The binder in this run, an antibody Fv, covered a largely helical surface on a 4Fe4S-binding SPASM domain-containing protein from Sulfolobaceae. Exposed hydrophobic side chains lay there among small polar and charged ones, with loops at the margins. All structures and binding outcomes here were computed, and none was measured.

Target: MDTDILYSRIPIPTNWGEVGLVIAPNGDIYPGSEATSIPLSKLGNIKNDSLVEIWFSNPLLNKIRSLSFLREPCKSCEVKKLCRGGFRFNAYITKNDLFAPDPSCQLVKDYIGKS

Starting design: VH: EVQLVESGGGLVQPGGSLRLSCAASGFTSDDDFMHWVRQAPGKGLEWVSAIFLNIGFTYYADSVKGRFTISRDNSKNTLYLQMNSLRAEDTAVYYCARGGDDDDDYPFVMAVWGQGTLVTVSS VL: DIQMTQSPSSLSASVGDRVTITCQASQDIIDFLNWYQQKPGKAPKLLIYDAYELHTGVPSRFSGSGSGTDFTFTISSLQPEDIATYYCQQAFNLPLTFGQGTKVEIK

Folding the sequences together gives this model.
Amino acid sequence: MDTDILYSRIPIPTNWGEVGLVIAPNGDIYPGSEATSIPLSKLGNIKNDSLVEIWFSNPLLNKIRSLSFLREPCKSCEVKKLCRGGFRFNAYITKNDLFAPDPSCQLVKDYIGKS
Amino acid sequence: EVQLVESGGGLVQPGGSLRLSCAASGFTSDDDFMHWVRQAPGKGLEWVSAIFLNIGFTYYADSVKGRFTISRDNSKNTLYLQMNSLRAEDTAVYYCARGGDDDDDYPFVMAVWGQGTLVTVSS
Amino acid sequence: DIQMTQSPSSLSASVGDRVTITCQASQDIIDFLNWYQQKPGKAPKLLIYDAYELHTGVPSRFSGSGSGTDFTFTISSLQPEDIATYYCQQAFNLPLTFGQGTKVEIK
Repeated sequence: MDTDILYSRIPIPTNWGEVGLVIAPNGDIYPGSEATSIPLSKLGNIKNDSLVEIWFSNPLLNKIRSLSFLREPCKSCEVKKLCRGGFRFNAYITKNDLFAPDPSCQLVKDYIGKS
Repeated sequence: EVQLVESGGGLVQPGGSLRLSCAASGFTSDDDFMHWVRQAPGKGLEWVSAIFLNIGFTYYADSVKGRFTISRDNSKNTLYLQMNSLRAEDTAVYYCARGGDDDDDYPFVMAVWGQGTLVTVSS
Repeated sequence: DIQMTQSPSSLSASVGDRVTITCQASQDIIDFLNWYQQKPGKAPKLLIYDAYELHTGVPSRFSGSGSGTDFTFTISSLQPEDIATYYCQQAFNLPLTFGQGTKVEIK
């Protein structure tokens, strides 16, 4: 599948656990800049925790990296390794559920519409 | 095929020291934690300590901080718990535990346990 | 520290009965919750991880559900070999913490 066509059809992929960590002004550590609005995504605080330890051992980051959090339709999705469940912020703000499918995805909209 | 075997338990006086060992065999990955979990007679399970095998970061319950040290011998596939300044309330069966090697296992999931070793702290 | 509260502390049921145990966390732990079975004189055995995922080799009569703070463990049809104490354990943050246990007996 052409990469340009693929990205026009899927939501922004999650990069939590893939590219880096964000430190908020109060020292709280998050998996991404948008995650600072999601208290449940807090990974620790720089005053008390090692960034290296968090990167390798944090349960949330490991669950996201492994894709074990995926639910249908994403769990069976052909492009799940590229999409990685879509944008976690969209899932959280829309569904109040950090592991929900990204509702901006057309396949997710179609799946939910049938229920 | 994967196995954990604890040893080193016994009777010790308050203030004494004891070192527990946990021999691990059959594991192929260091991308996991190993834990010590204890159970006082007739009581529930209490987490004591963990080490992340890859990097060697160590963690302790508040009740044992400063008295217990978790470590491992990289060459022997052996986990240790050095227990100093022992108290009567440290009397328990001590288990070592870790995840399995398959991709179903995540941090803080204890799929594999040893048989336990009894530590009795009594004068 | 995250406190885990199990209910009930003990129960008796007949073979074939549906058994339900609940576990409540003092804060939101998403679905990072495990269930263990422990028979007298034996080490705990993992049954369920991530609130609802059956560990390899665990019979399908065992199940788990819930997220956030409220979790449920169910044995759909109690068997004689299920006499044990069951523990929940949060896997969200260190220190790891267990519920106080639920002793299950056959009438």

Binder residues carry VH or VL and are numbered sequentially along each chain; residues without a chain label are the target's. Each step was made on the reference, the best design up to that point.

## Step 1: VL D50→E

VL D50, in CDR-L2, formed a salt bridge with K63, and the swap lengthened it by one methylene. The predicted effect on binding was neutral, and the reference stayed. The glutamate kept the bridge and also packed against K63, suggesting that the flexible lysine could meet a carboxylate at either length.

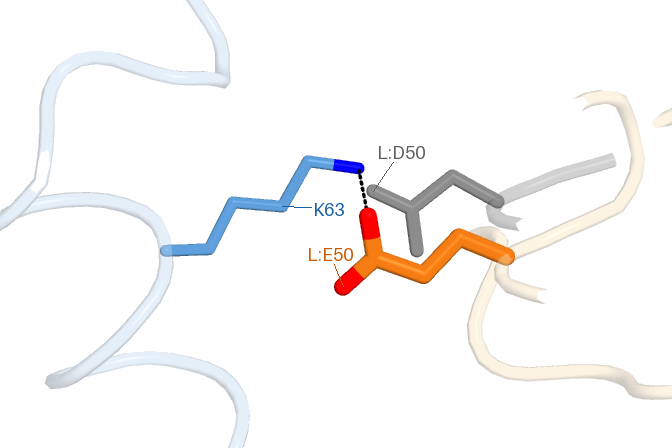
VL D50→E beside K63, with the old side chain in gray, the new one in orange and the target in blue. Dashes in these pictures mark polar contacts in a single prediction; the text counts only contacts that most of the models share.

## Step 2: VH F52→N

VH F52, in CDR-H2, rested against F56 and S57. With asparagine there, the binder was expected to bind about as tightly, so the swap was not kept. The packing gave way to a hydrogen bond with S57, which may have compensated for the missing ring.

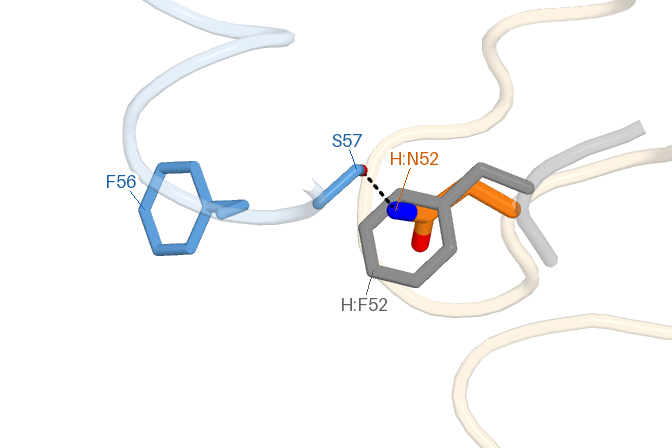
VH F52→N with target F56 and S57.

## Step 3: VL I30→S

VL I30, in CDR-L1, lay against L40 and F99. The model indicated that serine greatly weakened the interface, and the swap was dropped. The variant could not be placed reliably on the target. A small polar side chain probably could not cover this hydrophobic patch as the branched isoleucine had.

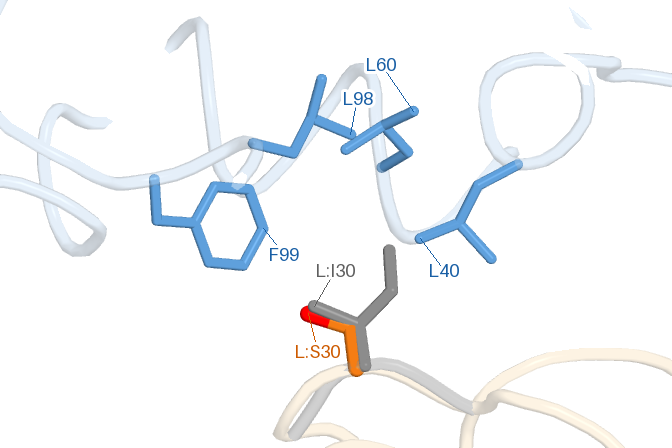
VL I30→S, laid onto the earlier design's pose, with target L40, L60, L98 and F99.

## Step 4: VH Y106→G and VL F32→A

VH Y106, in CDR-H3, packed against S68 and hydrogen-bonded to it, while VL F32, in CDR-L1, touched P59, K63 and F99. With both swaps, the predicted association deteriorated sharply, and the reference stood. No dependable pose emerged. Removing both rings took away much packing surface, and glycine may have loosened the loop, but the blame could not be divided.

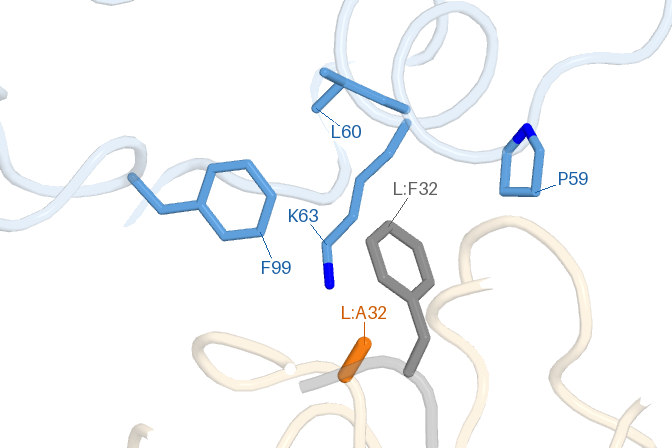
VL F32→A with target P59, L60, K63 and F99.

## Step 5: VH F57→L and VH P107→Y

VH F57, in CDR-H2, covered V52 and E53, and VH P107, in CDR-H3, sat against N62. In the prediction, this pair seemed to hurt binding badly, and it was discarded. The binder's position became uncertain. Tyrosine may have crowded the proline's site or altered the loop, though the smaller leucine could also have been responsible.

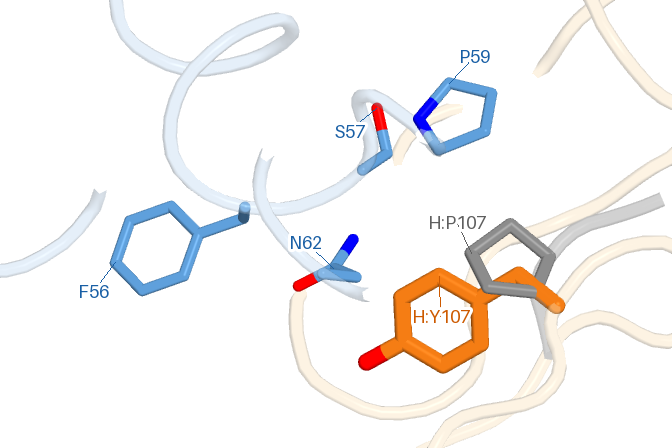
VH P107→Y with target F56, S57, P59 and N62.

## Step 6: VH D105→Y and VH F108→Y

Within CDR-H3, VH D105 had no consistent contact with the target, and VH F108 leaned on P59. The binder bearing both tyrosines was predicted to engage the target more tightly, and it became the reference.

VH Y105 now packed against N62 and VH Y108 stayed on P59, although VH Y106 lost its hydrogen bond to S68. Turning an idle aspartate into a packing ring was a plausible source of the gain, but neither swap was tried alone.

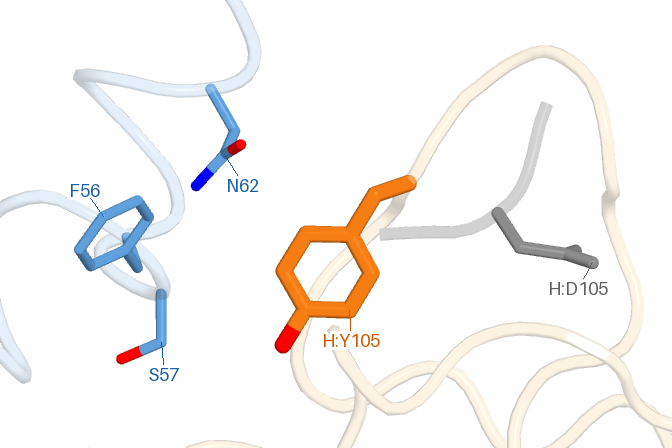
VH D105→Y, with the old binder laid onto the new pose, beside target F56, S57 and N62.

## Step 7: VH P107→F and VL A91→E

In this reference, VH P107 nestled against S57, P59 and N62, while VL A91, in CDR-L3, only grazed P59. The computed effect of the two swaps was a large reduction in binding, and neither was kept. The model found no convincing placement. Both added bulk near P59, and glutamate also brought a charge toward that nonpolar ring, so either might have disrupted the fit.

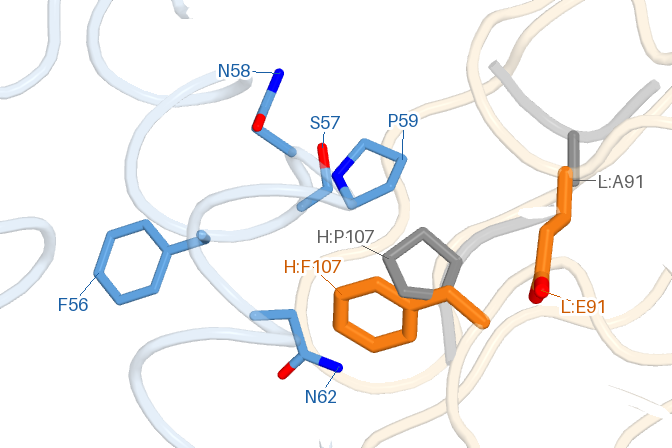
VH P107→F and VL A91→E with target F56, S57, N58, P59 and N62.

## Step 8: VL F32→Y

VL F32 now packed against P59, L60 and K63. With tyrosine in its place, the binder was expected to bind far less tightly, and the phenylalanine stayed. No reliable pose remained, although the only addition was a hydroxyl. I would infer a snug, nonpolar site at the ring's tip, with no room or hydrogen-bond partner for an oxygen.

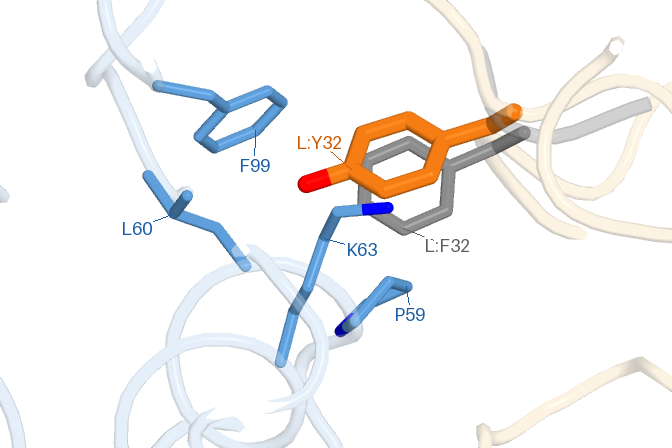
VL F32→Y with target P59, L60, K63 and F99.

## Step 9: VL F32→Y and VL Y52→F

The same swap at VL F32, against P59, L60 and K63, was paired with one at VL Y52, a CDR-L2 residue that just brushed K63. The model had the pair weakening the interface severely, and it was set aside. Again the pose was uncertain. VL F32→Y sufficed to explain this, so the step showed only that VL Y52→F offered no rescue.

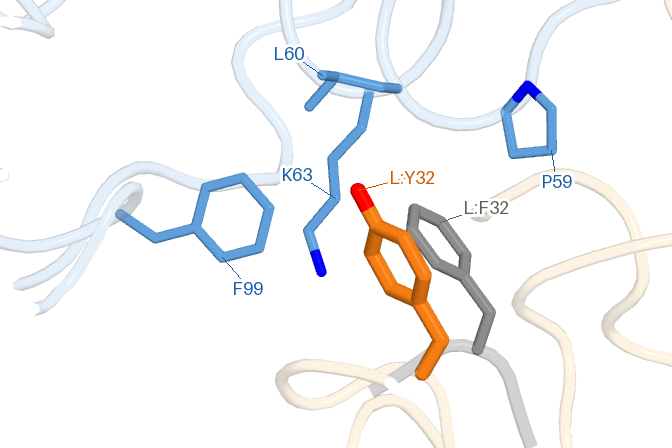
VL F32→Y amid target P59, L60, K63 and F99.

## Step 10: VH Y59→S

VH Y59, in CDR-H2, lay against E53. With serine, the modelled association deteriorated, and the reference was unchanged. Serine held no lasting contact, presumably being too short to reach the glutamate. VH Y108 gained a hydrogen bond to E53, but that apparently did not make up for the lost ring.

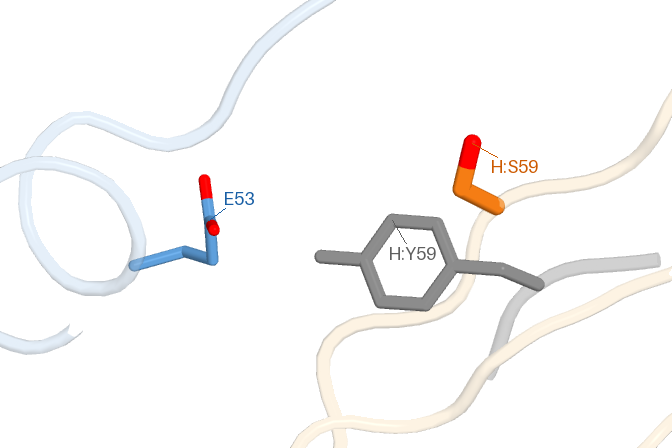
VH Y59→S with target E53.

## Step 11: VH P107→Y and VL F32→Y

These swaps replaced the proline lying on S57, P59 and N62 and the phenylalanine lying on P59, L60 and K63. Together they seemed very damaging to predicted binding and were not carried forward. The complex could not be modelled with confidence. Since VL F32→Y had done as much alone, this said little about the proline.

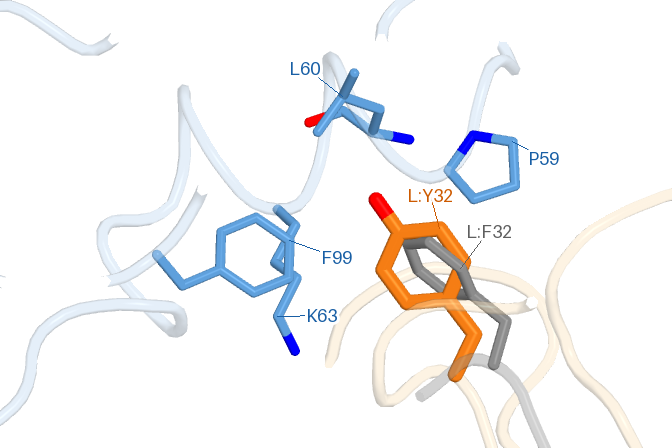
VL F32→Y near target P59, L60, K63 and F99.

## Step 12: VH D104→P and VL L94→N

VH D104, in CDR-H3, made only glancing contact with S66, and VL L94, in CDR-L3, had no persistent target contact. The binder with both swaps was predicted to engage more tightly and took over as the reference.

VH P104 packed against S66, while VL N94 remained out of steady contact. Proline may have helped both by packing and by restricting the loop's backbone, but an indirect contribution from the asparagine could not be excluded.

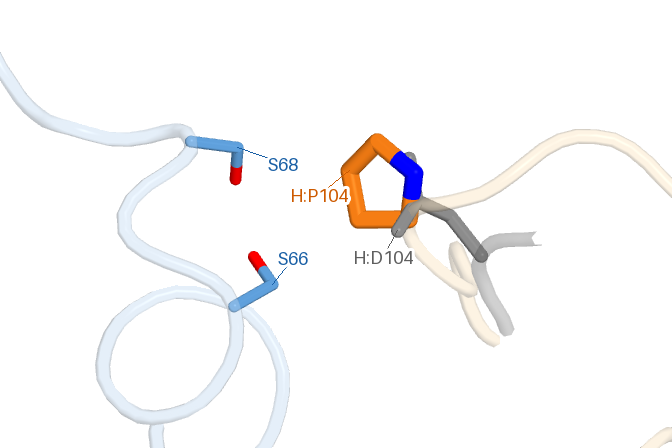
VH D104→P with target S66 and S68.

## Step 13: VL D50→N

VL D50 was still salt-bridged to K63, and this swap kept its size while removing its charge. The predicted effect was a reduction in binding, so the aspartate stayed. Asparagine scarcely reached K63, and a restored hydrogen bond from VH Y106 to S68 did not offset the loss. Given that glutamate had been tolerated, charge appeared to matter more here than length.

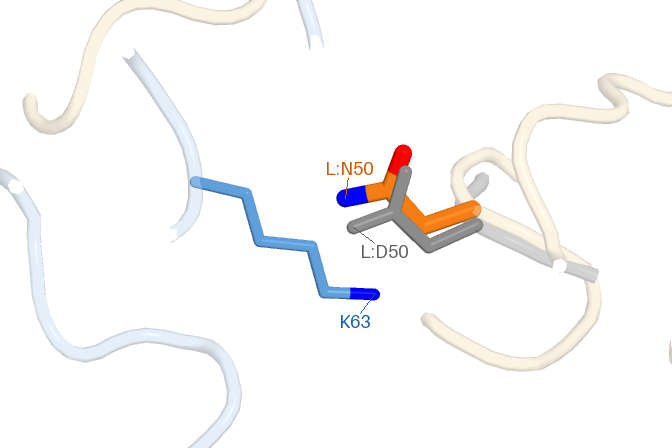
VL D50→N with target K63.

## Step 14: VH Y108→G

VH Y108 rested on P59. With glycine, the binder was expected to bind less tightly, and the reference held. The position lost its steady contact with the target. Aromatic faces pack well against proline rings, and both phenylalanine and tyrosine had supplied that contact, so its loss was a likely cause, perhaps along with a floppier loop.

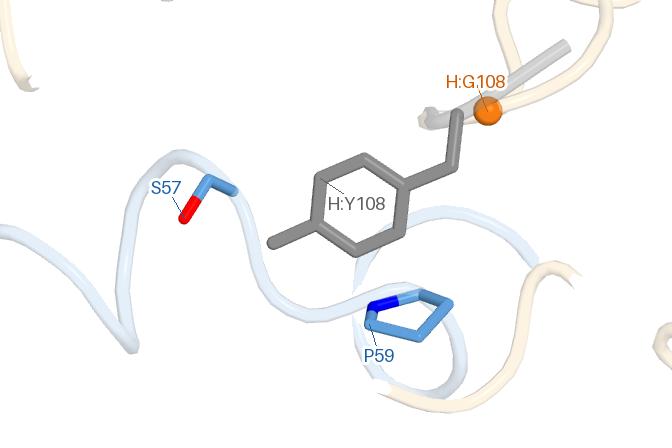
VH Y108→G with target S57 and P59.

## Step 15: VH P107→D and VL F32→L

VH P107 touched P59 and N62, and VL F32 touched P59, L60 and K63. By the model's estimate, these swaps greatly weakened the interface, and both were dropped. No trustworthy pose was found. Aspartate put a charge where a nonpolar ring had packed, and leucine, though hydrophobic, lacked phenylalanine's broad flat face. Either could have been responsible.

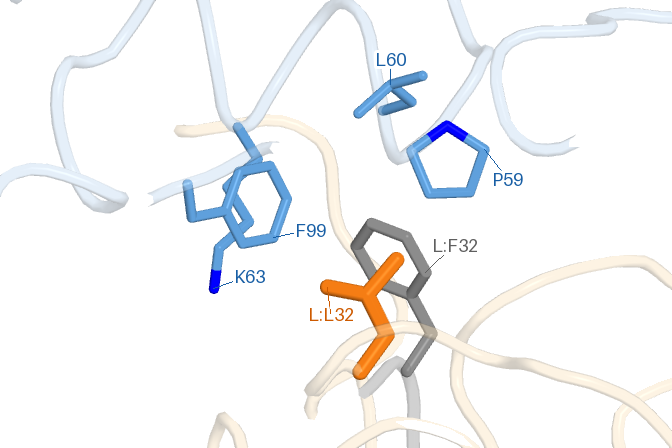
VL F32→L with target P59, L60, K63 and F99.

## Step 16: VH Y106→R

VH Y106 packed against S68. With arginine, the predicted association improved, and this design became the reference.

The arginine itself made no stable contact with the target, but contacts shifted elsewhere. VH F33, in CDR-H1, and VH F52 gained packing on E53, which VH F57 lost, and VH I55 lost F56 and gained V52. The binder may have settled slightly differently, though the contacts did not clearly explain the gain.

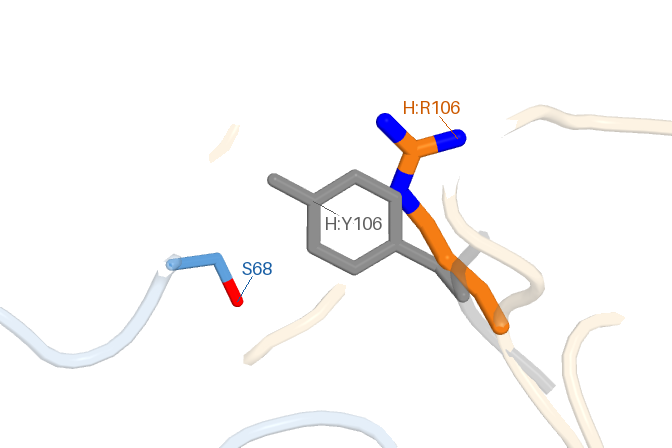
VH Y106→R with target S68.

## What the target wants

The design from step 16 was the best overall, with a confidently modelled interface and predicted binding far better than at the start. It carried VH D104→P, D105→Y, Y106→R and F108→Y, together with VL L94→N.

Final design: VH: EVQLVESGGGLVQPGGSLRLSCAASGFTSDDDFMHWVRQAPGKGLEWVSAIFLNIGFTYYADSVKGRFTISRDNSKNTLYLQMNSLRAEDTAVYYCARGGDDDPYRPYVMAVWGQGTLVTVSS VL: DIQMTQSPSSLSASVGDRVTITCQASQDIIDFLNWYQQKPGKAPKLLIYDAYELHTGVPSRFSGSGSGTDFTFTISSLQPEDIATYYCQQAFNNPLTFGQGTKVEIK

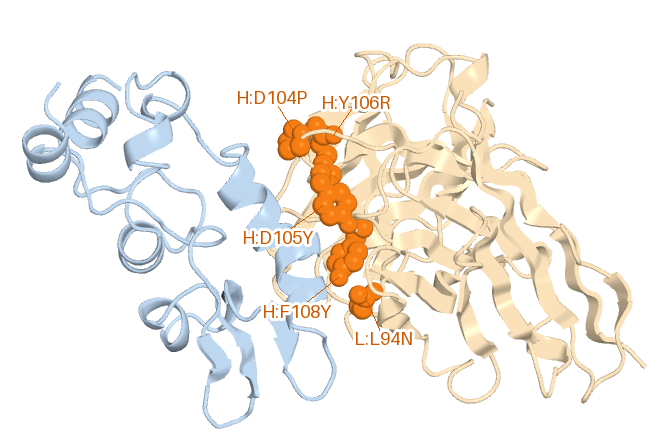
The whole final complex, with the target in pale blue, the binder in pale orange and side chains that differ from the start as orange spheres.

On the VL side, the predictions favored hydrophobic cover for a hydrophobic patch: VL I30 on L40 and F99, and VL F32 among P59, L60, K63 and F99. Beside these, K63 formed salt bridges with VL D31 and VL D50, and either acid served at the latter position.

In CDR-H3, they favored rings along the target's helical surface: an aromatic at VH 108 on P59, VH Y105 on S57 and N62, and VH P104 on S66, though the last two arrived only in paired swaps. VH P107 also seemed worth keeping, since every variant lacking it fared much worse in the model, albeit always with a second swap. VH 106 did better as arginine and needed no contact with S68. In CDR-H2, VH Y59 was preferred to serine and ended up hydrogen-bonded to D49 and E53, while VH 52 accepted either a packing ring or a hydrogen-bonding amide.

The changes that the predictions most clearly argued against were a small polar residue at VL 30, a hydroxyl on the ring at VL 32, loss of the charge at VL 50, and trimming away the rings at VH 59 or VH 108.